Target, a C-type lysozyme inhibitor domain-containing protein from Pseudomonadota: MNRITWIAAAGLLCAASAANAASADENRLIGAWQEGKTGAMMVYKADHRFELHPPCGPKQDDLRRVGLPFVPGTWELSDAGELIVTISAKKRSFVTEGKLQWTGGQMNWIGKDGRMLQRAGKYKGPLPPAC

Starting minibinder: MSEEEIEKRIEKLAKKAGDPEMREILKNILENALENFDNMRDSKSSPQDFKELWLDLIEEALEKALKAQ

Computed backbone of the complex, before any changes:
């Protein structure tokens, strides 16, 4: 009679569940998000690249004029829900970090001092946005 | 970098680009970036550091564009 090693299988399933929860948060974040006040677009790619797209209009035109149609960066999401975005150029980097909070279909990004860094809804349209 | 040194850097980038509107465009980009500083700063960065990052981003982009000519 075959005795199954349920304890080892249960342990493996628990580890897989924890990995899926972390993947689920990343999978939810991956995509484009539009900031409700400004219309700026934040794009989180599966390969951990980040793009900041200005809202349509003069700000977008100015950035395009200098050859910078969006600001590139990278992102990380920790197991504790800390979203970290890094923008680097030459010898300089700028790091913004805060806790993700999901409220309905909105993504809130809360800084360490409790400030709302970003409040955005999922964007499903074309990139760059049709203007 | 001081505000004076930032202004000199803007002048250098504008001359390099050869575009008569570039000085104003660079100033507008920096002004817009500073309006969002609190949303993007970490606790160790100053407004000056943020301006310098933006100027580095722009310089890299302009150098690529000029090299492609």
């Amino acid at each position: 009679m075959n005795r199954i090693t349920w304890i080892a299988a249960a342990g493996l399933l628990c580890a897989a569940s924890a990995a899926n929860a972390a993947s689920a948060d990343e999978n939810r974040l991956i995509g484009a998000w539009q900031e409700g006040k400004t219309g700026a677009m934040m794009v989180y790619k599966a390969d951990h690249r980040f793009e900041l797209h200005p809202p349509c209009g003069p700000k977008q035109d100015d950035l395009r004029r200098v050859g910078l149609p969006f600001v590139p960066g990278t992102w990380e999401l920790s197991d504790a829900g800390e979203l970290i975005v890094t923008i680097s150029a030459k010898k300089r980097s700028f790091v913004t970090e805060g806790k993700l909070q999901w409220t309905g279909g909105q993504m809130n990004w809360i800084g360490k001092d409790g400030r709302m860094l970003q409040r955005a809804g999922k964007y499903k349209g074309p990139l760059p946005p049709a203007c | 970098m001081s505000e004076e040194e930032i202004e000199k850097r803007i002048e250098k980038l504008a001359k390099k680009a050869g575009d008569p509107e570039m000085r104003e465009i660079l100033k507008n980009i920096l002004e817009n970036a500073l309006e969002n500083f609190d949303n993007m700063r970490d606790s160790k960065s100053s407004p000056q550091d943020f301006k310098e990052l933006w100027l580095d981003l722009i310089e890299e982009a302009l150098e690529k564009a000029l090299k492609a000519q």

The binder's second and third helices lay across the target's helical Lys59–Val66 stretch and a neighbouring sheet bearing Ile87, Arg92 and Phe94. All structures and binding outcomes here were predictions, with no affinity measurements behind them. Each round mutated the binder and compared it with the baseline, the best design to that point.

In round 1, the variant with aspartate in place of Asn32 and phenylalanine in place of Trp54 was predicted to bind about as well as the baseline. Asp32 still touched target Lys59 but sat near the like-charged Asp62. Phe54 kept target Val71 and lost Leu63.

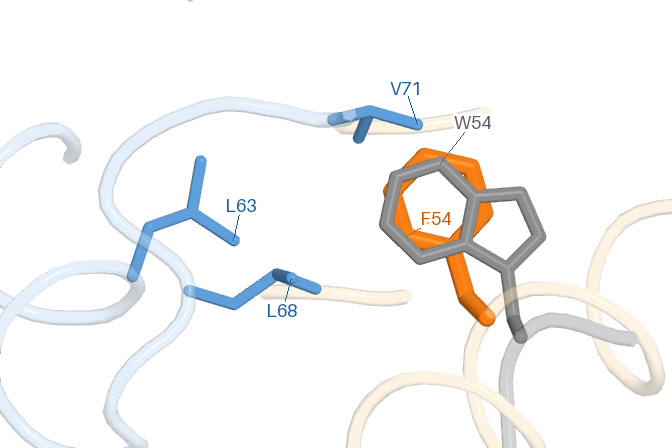
Phenylalanine (orange) in place of Trp54 (gray), with target Leu63, Leu68 and Val71 (blue). Throughout, dashed lines are the polar contacts of just the one model drawn; a bond that most other predictions lack is treated as absent in the text.

Round 2 evaluated methionine in place of Ala65, and the result was a tighter predicted binder, which became the baseline. Alanine had made no steady contact, whereas the longer side chain reached target Val66 and Gly67 from the third helix, probably extending the nonpolar interface.

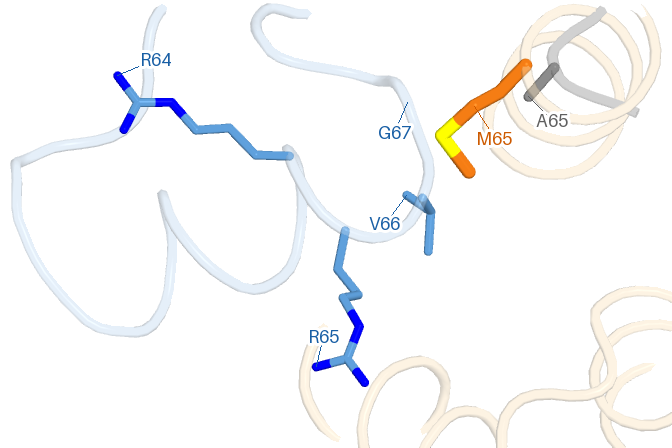
Methionine in place of Ala65, near target Val66 and Gly67.

With arginine in place of Ile25 and aspartate in place of Glu59, the round 3 interface was predicted to bind worse. Asp59 preserved a salt bridge to target Lys90. Arg25 paired with target Asp62 but brought positive charge beside Arg65, which may explain why binder Asp19 and Glu21 lost their bridges to that arginine.

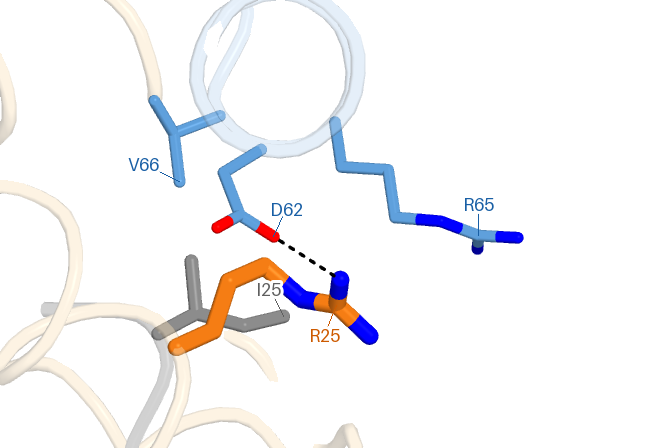
Arginine in place of Ile25, near target Asp62 and Arg65.

The round 4 variant, with histidine in place of both Asp38 and Leu53, was expected to bind about as avidly as the baseline. His38 gave up a backbone hydrogen bond to target Arg115, and His53 kept Phe94 but left Ser88 and Arg92. New contacts from binder Asn36 and Phe37 may have compensated.

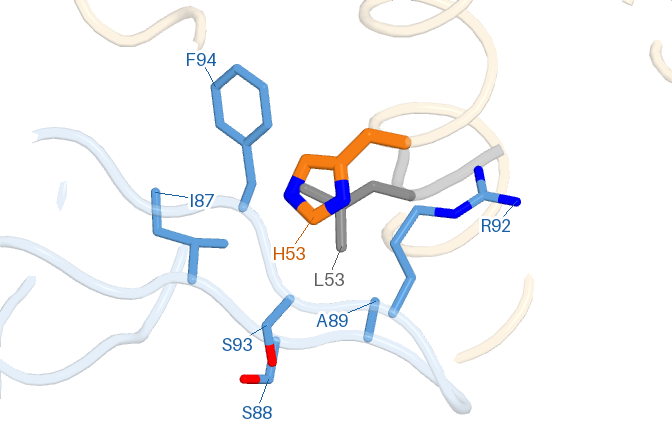
Histidine in place of Leu53, near target Ser88, Arg92 and Phe94.

Round 5 tested glutamate in place of Asp42, tryptophan in place of Phe50 and methionine in place of Glu60, leaving predicted affinity about level. Glu42 settled against target Val95, and Trp50 inherited the contact with Phe94. Met60 stayed against target Ala89 and Lys90 without glutamate's hydrogen bond to the Lys90 backbone.

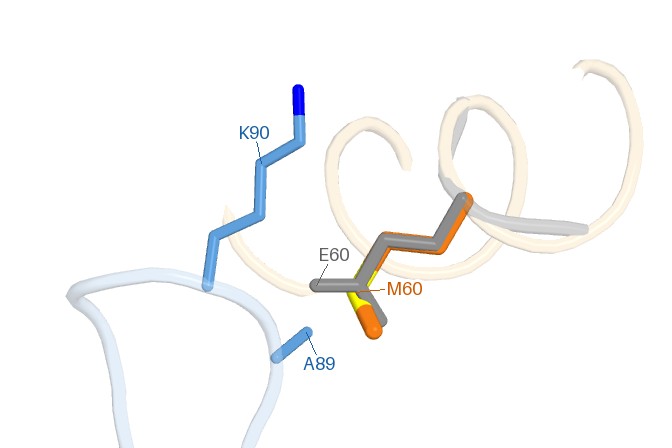
Methionine in place of Glu60, near target Ala89 and Lys90.

For round 6, with lysine in place of Glu21 and glutamine in place of Ile29, modelled binding was far worse. The charge reversal removed a salt bridge to target Arg65. Gln29 hydrogen-bonded to the target's Lys59 backbone but lost Val66, putting a polar group where isoleucine had covered nonpolar surface. Either mutation could have been responsible.

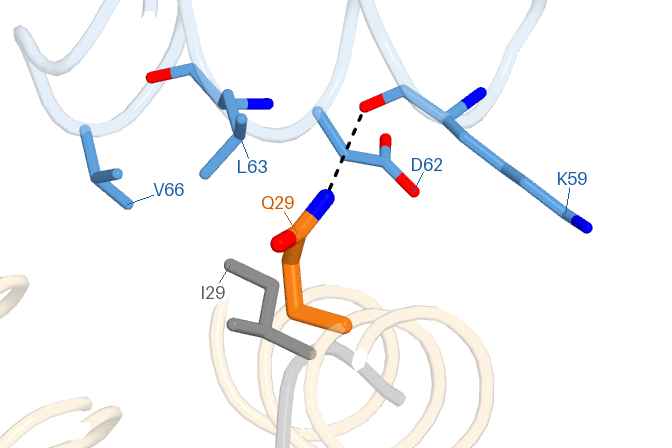
Glutamine in place of Ile29, near target Lys59, Leu63 and Val66.

The round 7 variant, with tyrosine in place of Met40, phenylalanine in place of Leu53 and valine in place of Ile58, was predicted to bind more avidly and became the baseline. Met40 had touched target Thr96 and Trp109. Tyr40 reached a hydrophobic pocket of target Phe50, Leu52, Val85, Ile87 and Trp109, and hydrogen-bonded to Gln118. Phe53 spread further over the target's Ile87–Phe94 hairpin, while Val58 retained Val66. The aromatic rings plausibly buried more surface, although neither was tested alone.

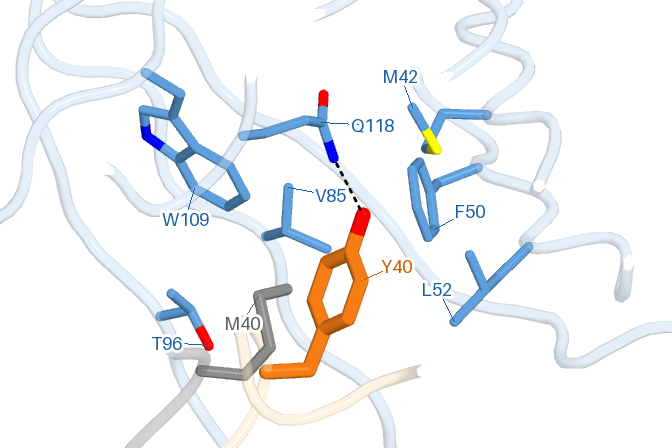
Tyrosine in place of Met40, near target Phe50, Leu52, Trp109 and Gln118.

Round 8 evaluated phenylalanine in place of Leu26, arginine in place of Phe37 and leucine in place of Asn39, giving a far looser predicted binder. Phe26 gained firmer contact with target Val66, but Arg37 abandoned Leu52 and Pro54, and Leu39 could not reproduce asparagine's hydrogen bond to the Leu117 backbone. Binder Tyr40 also lost part of its pocket, suggesting that its neighbours helped seat it.

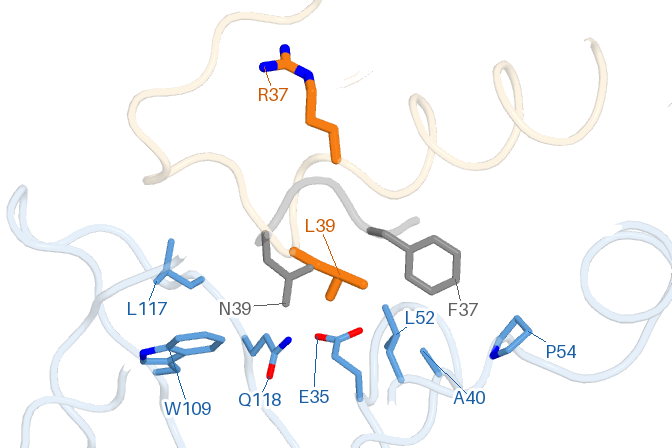
Arginine in place of Phe37 and leucine in place of Asn39, near target Leu52, Pro54 and Leu117.

With phenylalanine in place of Trp54 alone, the round 9 interface was predicted to bind no differently. The smaller ring again held target Val71 and released Leu63, so the latter contact appeared dispensable.

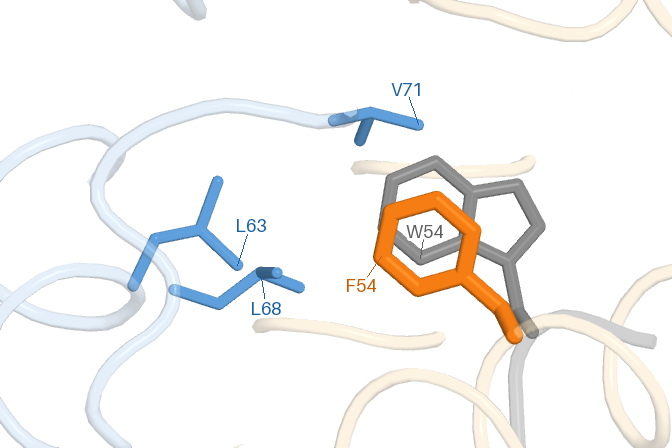
Phenylalanine in place of Trp54, near target Leu63 and Val71.

The round 10 variant, with tryptophan in place of Asp56 and leucine in place of Ala61, was expected to bind far less avidly. Trp56 still touched target Lys90 but forfeited a salt bridge to Arg92, and binder Glu52 and Glu59 lost their bridges too. Leu61 merely kept target Leu68. The added bulk may have fitted poorly along the third helix.

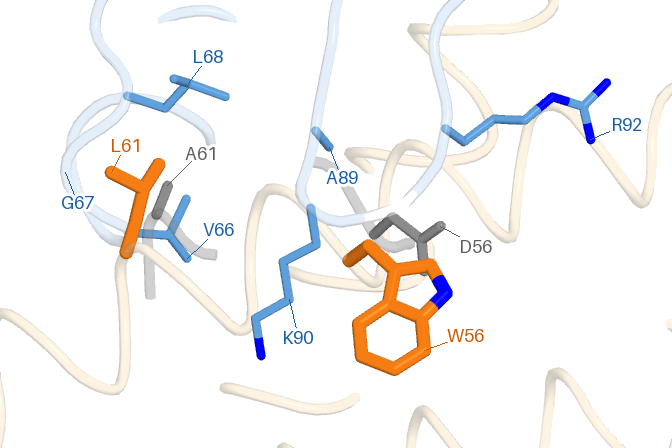
Tryptophan in place of Asp56 and leucine in place of Ala61, near target Leu68, Lys90 and Arg92.

Round 11 tested tyrosine in place of Arg9 and threonine in place of Ser45, yielding a tighter predicted binder and a new baseline. Tyr9, in the first helix, made no steady contact but removed a positive charge near target Lys90. Thr45, in a loop, kept target Phe94 and added a hydrogen bond to Arg92. Either could have helped, even as binder Glu52 lost its bridge to Arg92.

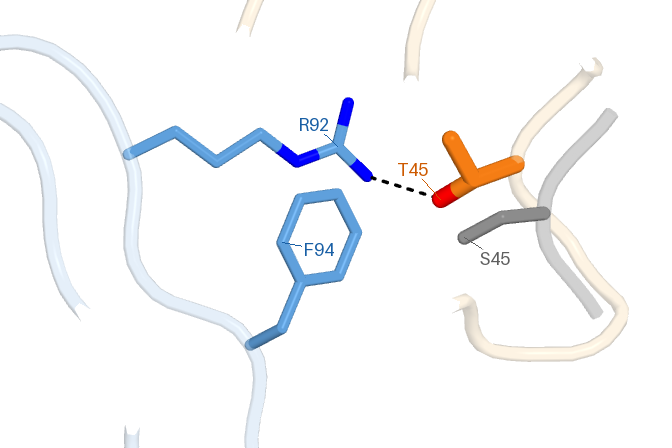
Threonine in place of Ser45, near target Arg92 and Phe94.

For round 12, with aspartate in place of Asn32, glycine in place of Arg41 and isoleucine in place of Leu62, computed binding was worse. Asp32 gained a salt bridge to target Lys59, but Ile62 touched Val66 without leucine's backbone hydrogen bond to it. Binder Phe37 left target Leu52 and Pro54, perhaps because glycine loosened the nearby loop.

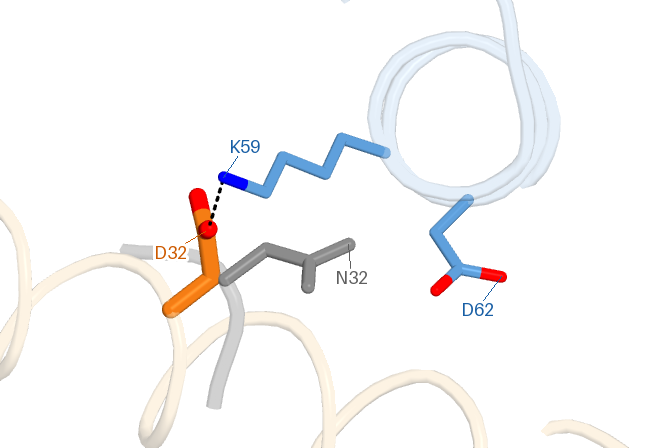
Aspartate in place of Asn32, near target Lys59 and Asp62.

The round 13 variant, with alanine in place of Lys15, glycine in place of Arg41 and leucine in place of Phe53, was predicted to bind far less avidly. Position 15 remained off the interface and position 41 marginal. Leu53 no longer reached target Ile87, and binder Phe37 again slipped off Leu52 and Pro54, both plausible costs.

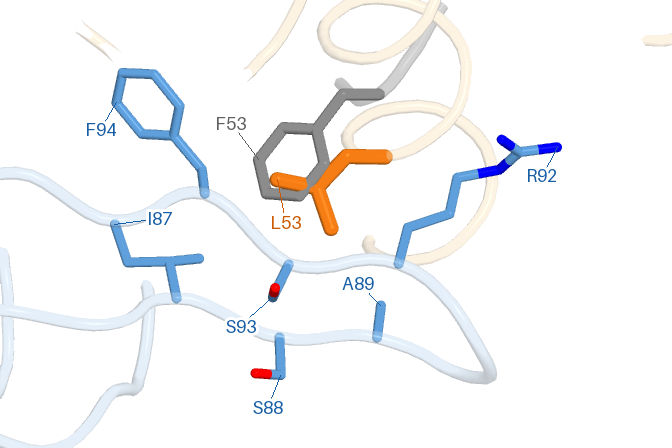
Leucine in place of Phe53, near target Ile87, Arg92 and Phe94.

Round 14 evaluated lysine in place of Asn39 and glycine in place of Arg41, producing a looser predicted binder. Lys39 lost the hydrogen bond to the target's Leu117 backbone and only grazed Arg115 and Met116. Gly41 made a backbone hydrogen bond to target Arg115, but binder Phe37 was again dislodged.

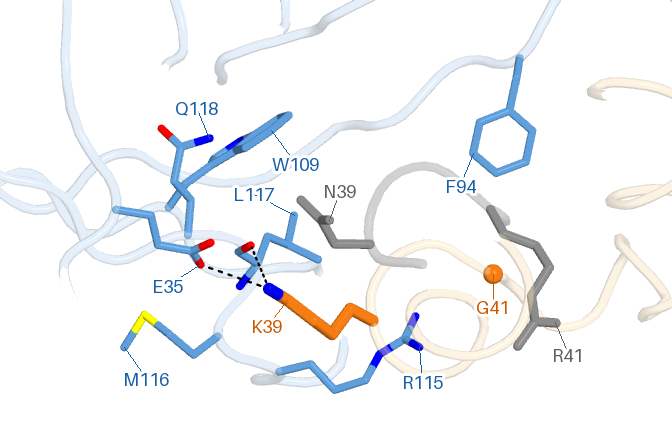
Lysine in place of Asn39 and glycine in place of Arg41, near target Arg115 and Leu117.

With aspartate in place of Asn32 and glutamate in place of Gln48, the round 15 interface was predicted to bind worse. Position 48 made no steady contact either way. Asp32 lay near the like-charged target Asp62, although round 1 had tolerated this. Binder Tyr40 lost target Phe50 and Val85, with no evident local cause.

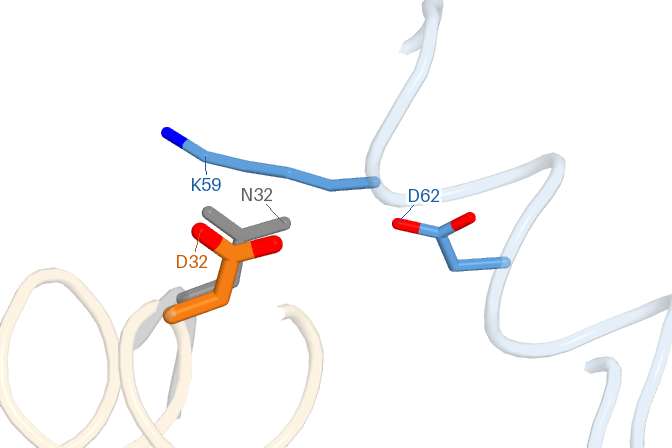
Aspartate in place of Asn32, beside target Lys59 and Asp62.

The round 16 variant, with isoleucine in place of Leu62 and alanine in place of Lys67, was expected to bind less avidly. Position 67 stayed clear of the target. Ile62 again lacked the backbone hydrogen bond to target Val66, possibly because its branched side chain suited the helix less well.

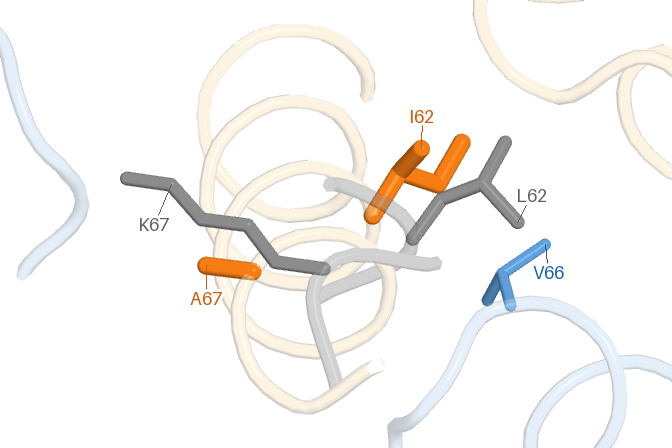
Isoleucine in place of Leu62 and alanine in place of Lys67, with target Val66.

Round 17 tested serine in place of Glu21, phenylalanine in place of Ile25 and tyrosine in place of Phe53, giving a far looser predicted binder. Phe25 added contact with target Val66, but Tyr53 lost Phe94 and Ser21 lost the salt bridge to Arg65. That bridge had also vanished in rounds 3 and 6, suggesting that it mattered.

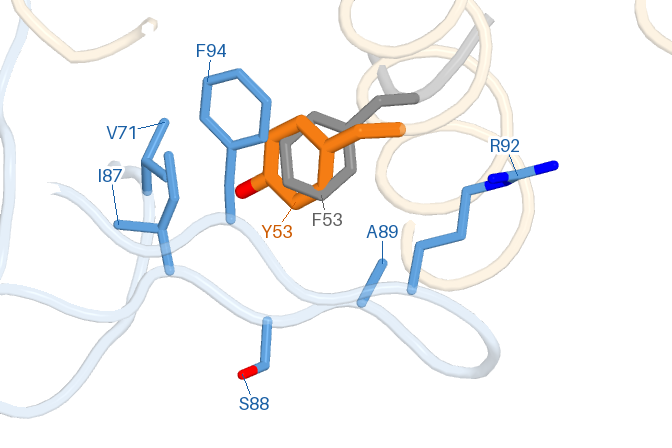
Tyrosine in place of Phe53, near target Ile87, Arg92 and Phe94.

The round 11 design was the best overall, with a confidently modelled interface and far better predicted binding than the start. It carried Tyr9, Tyr40, Thr45, Phe53, Val58 and Met65.

Final minibinder: MSEEEIEKYIEKLAKKAGDPEMREILKNILENALENFDNYRDSKTSPQDFKEFWLDLVEEALEKMLKAQ

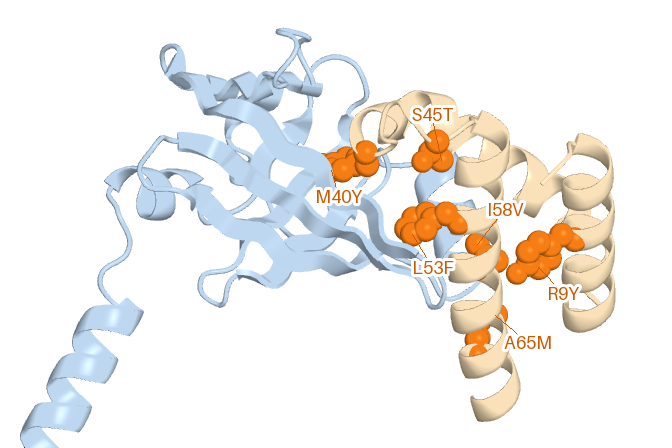
The final complex, with the target pale blue, the binder pale orange and mutated side chains as orange spheres.

The predictions favored a binder with tyrosine at 40 in the target's Trp109 pocket and phenylalanine at 37 and 53, against target Leu52 and the Ile87–Phe94 hairpin respectively. They favored nonpolar Ile29, Leu62 and Met65 around target Val66, and either tryptophan or phenylalanine at 54 against Val71. The preferred polar partners were binder Glu21 for target Arg65, Asn39 for the Leu117 backbone and Thr45 for Arg92. Mostly on evidence from combined mutations, they disfavored positive charge at binder positions 21, 25, 37 and 39, glycine at 41, isoleucine at 62, and added bulk at 56 and 61 together.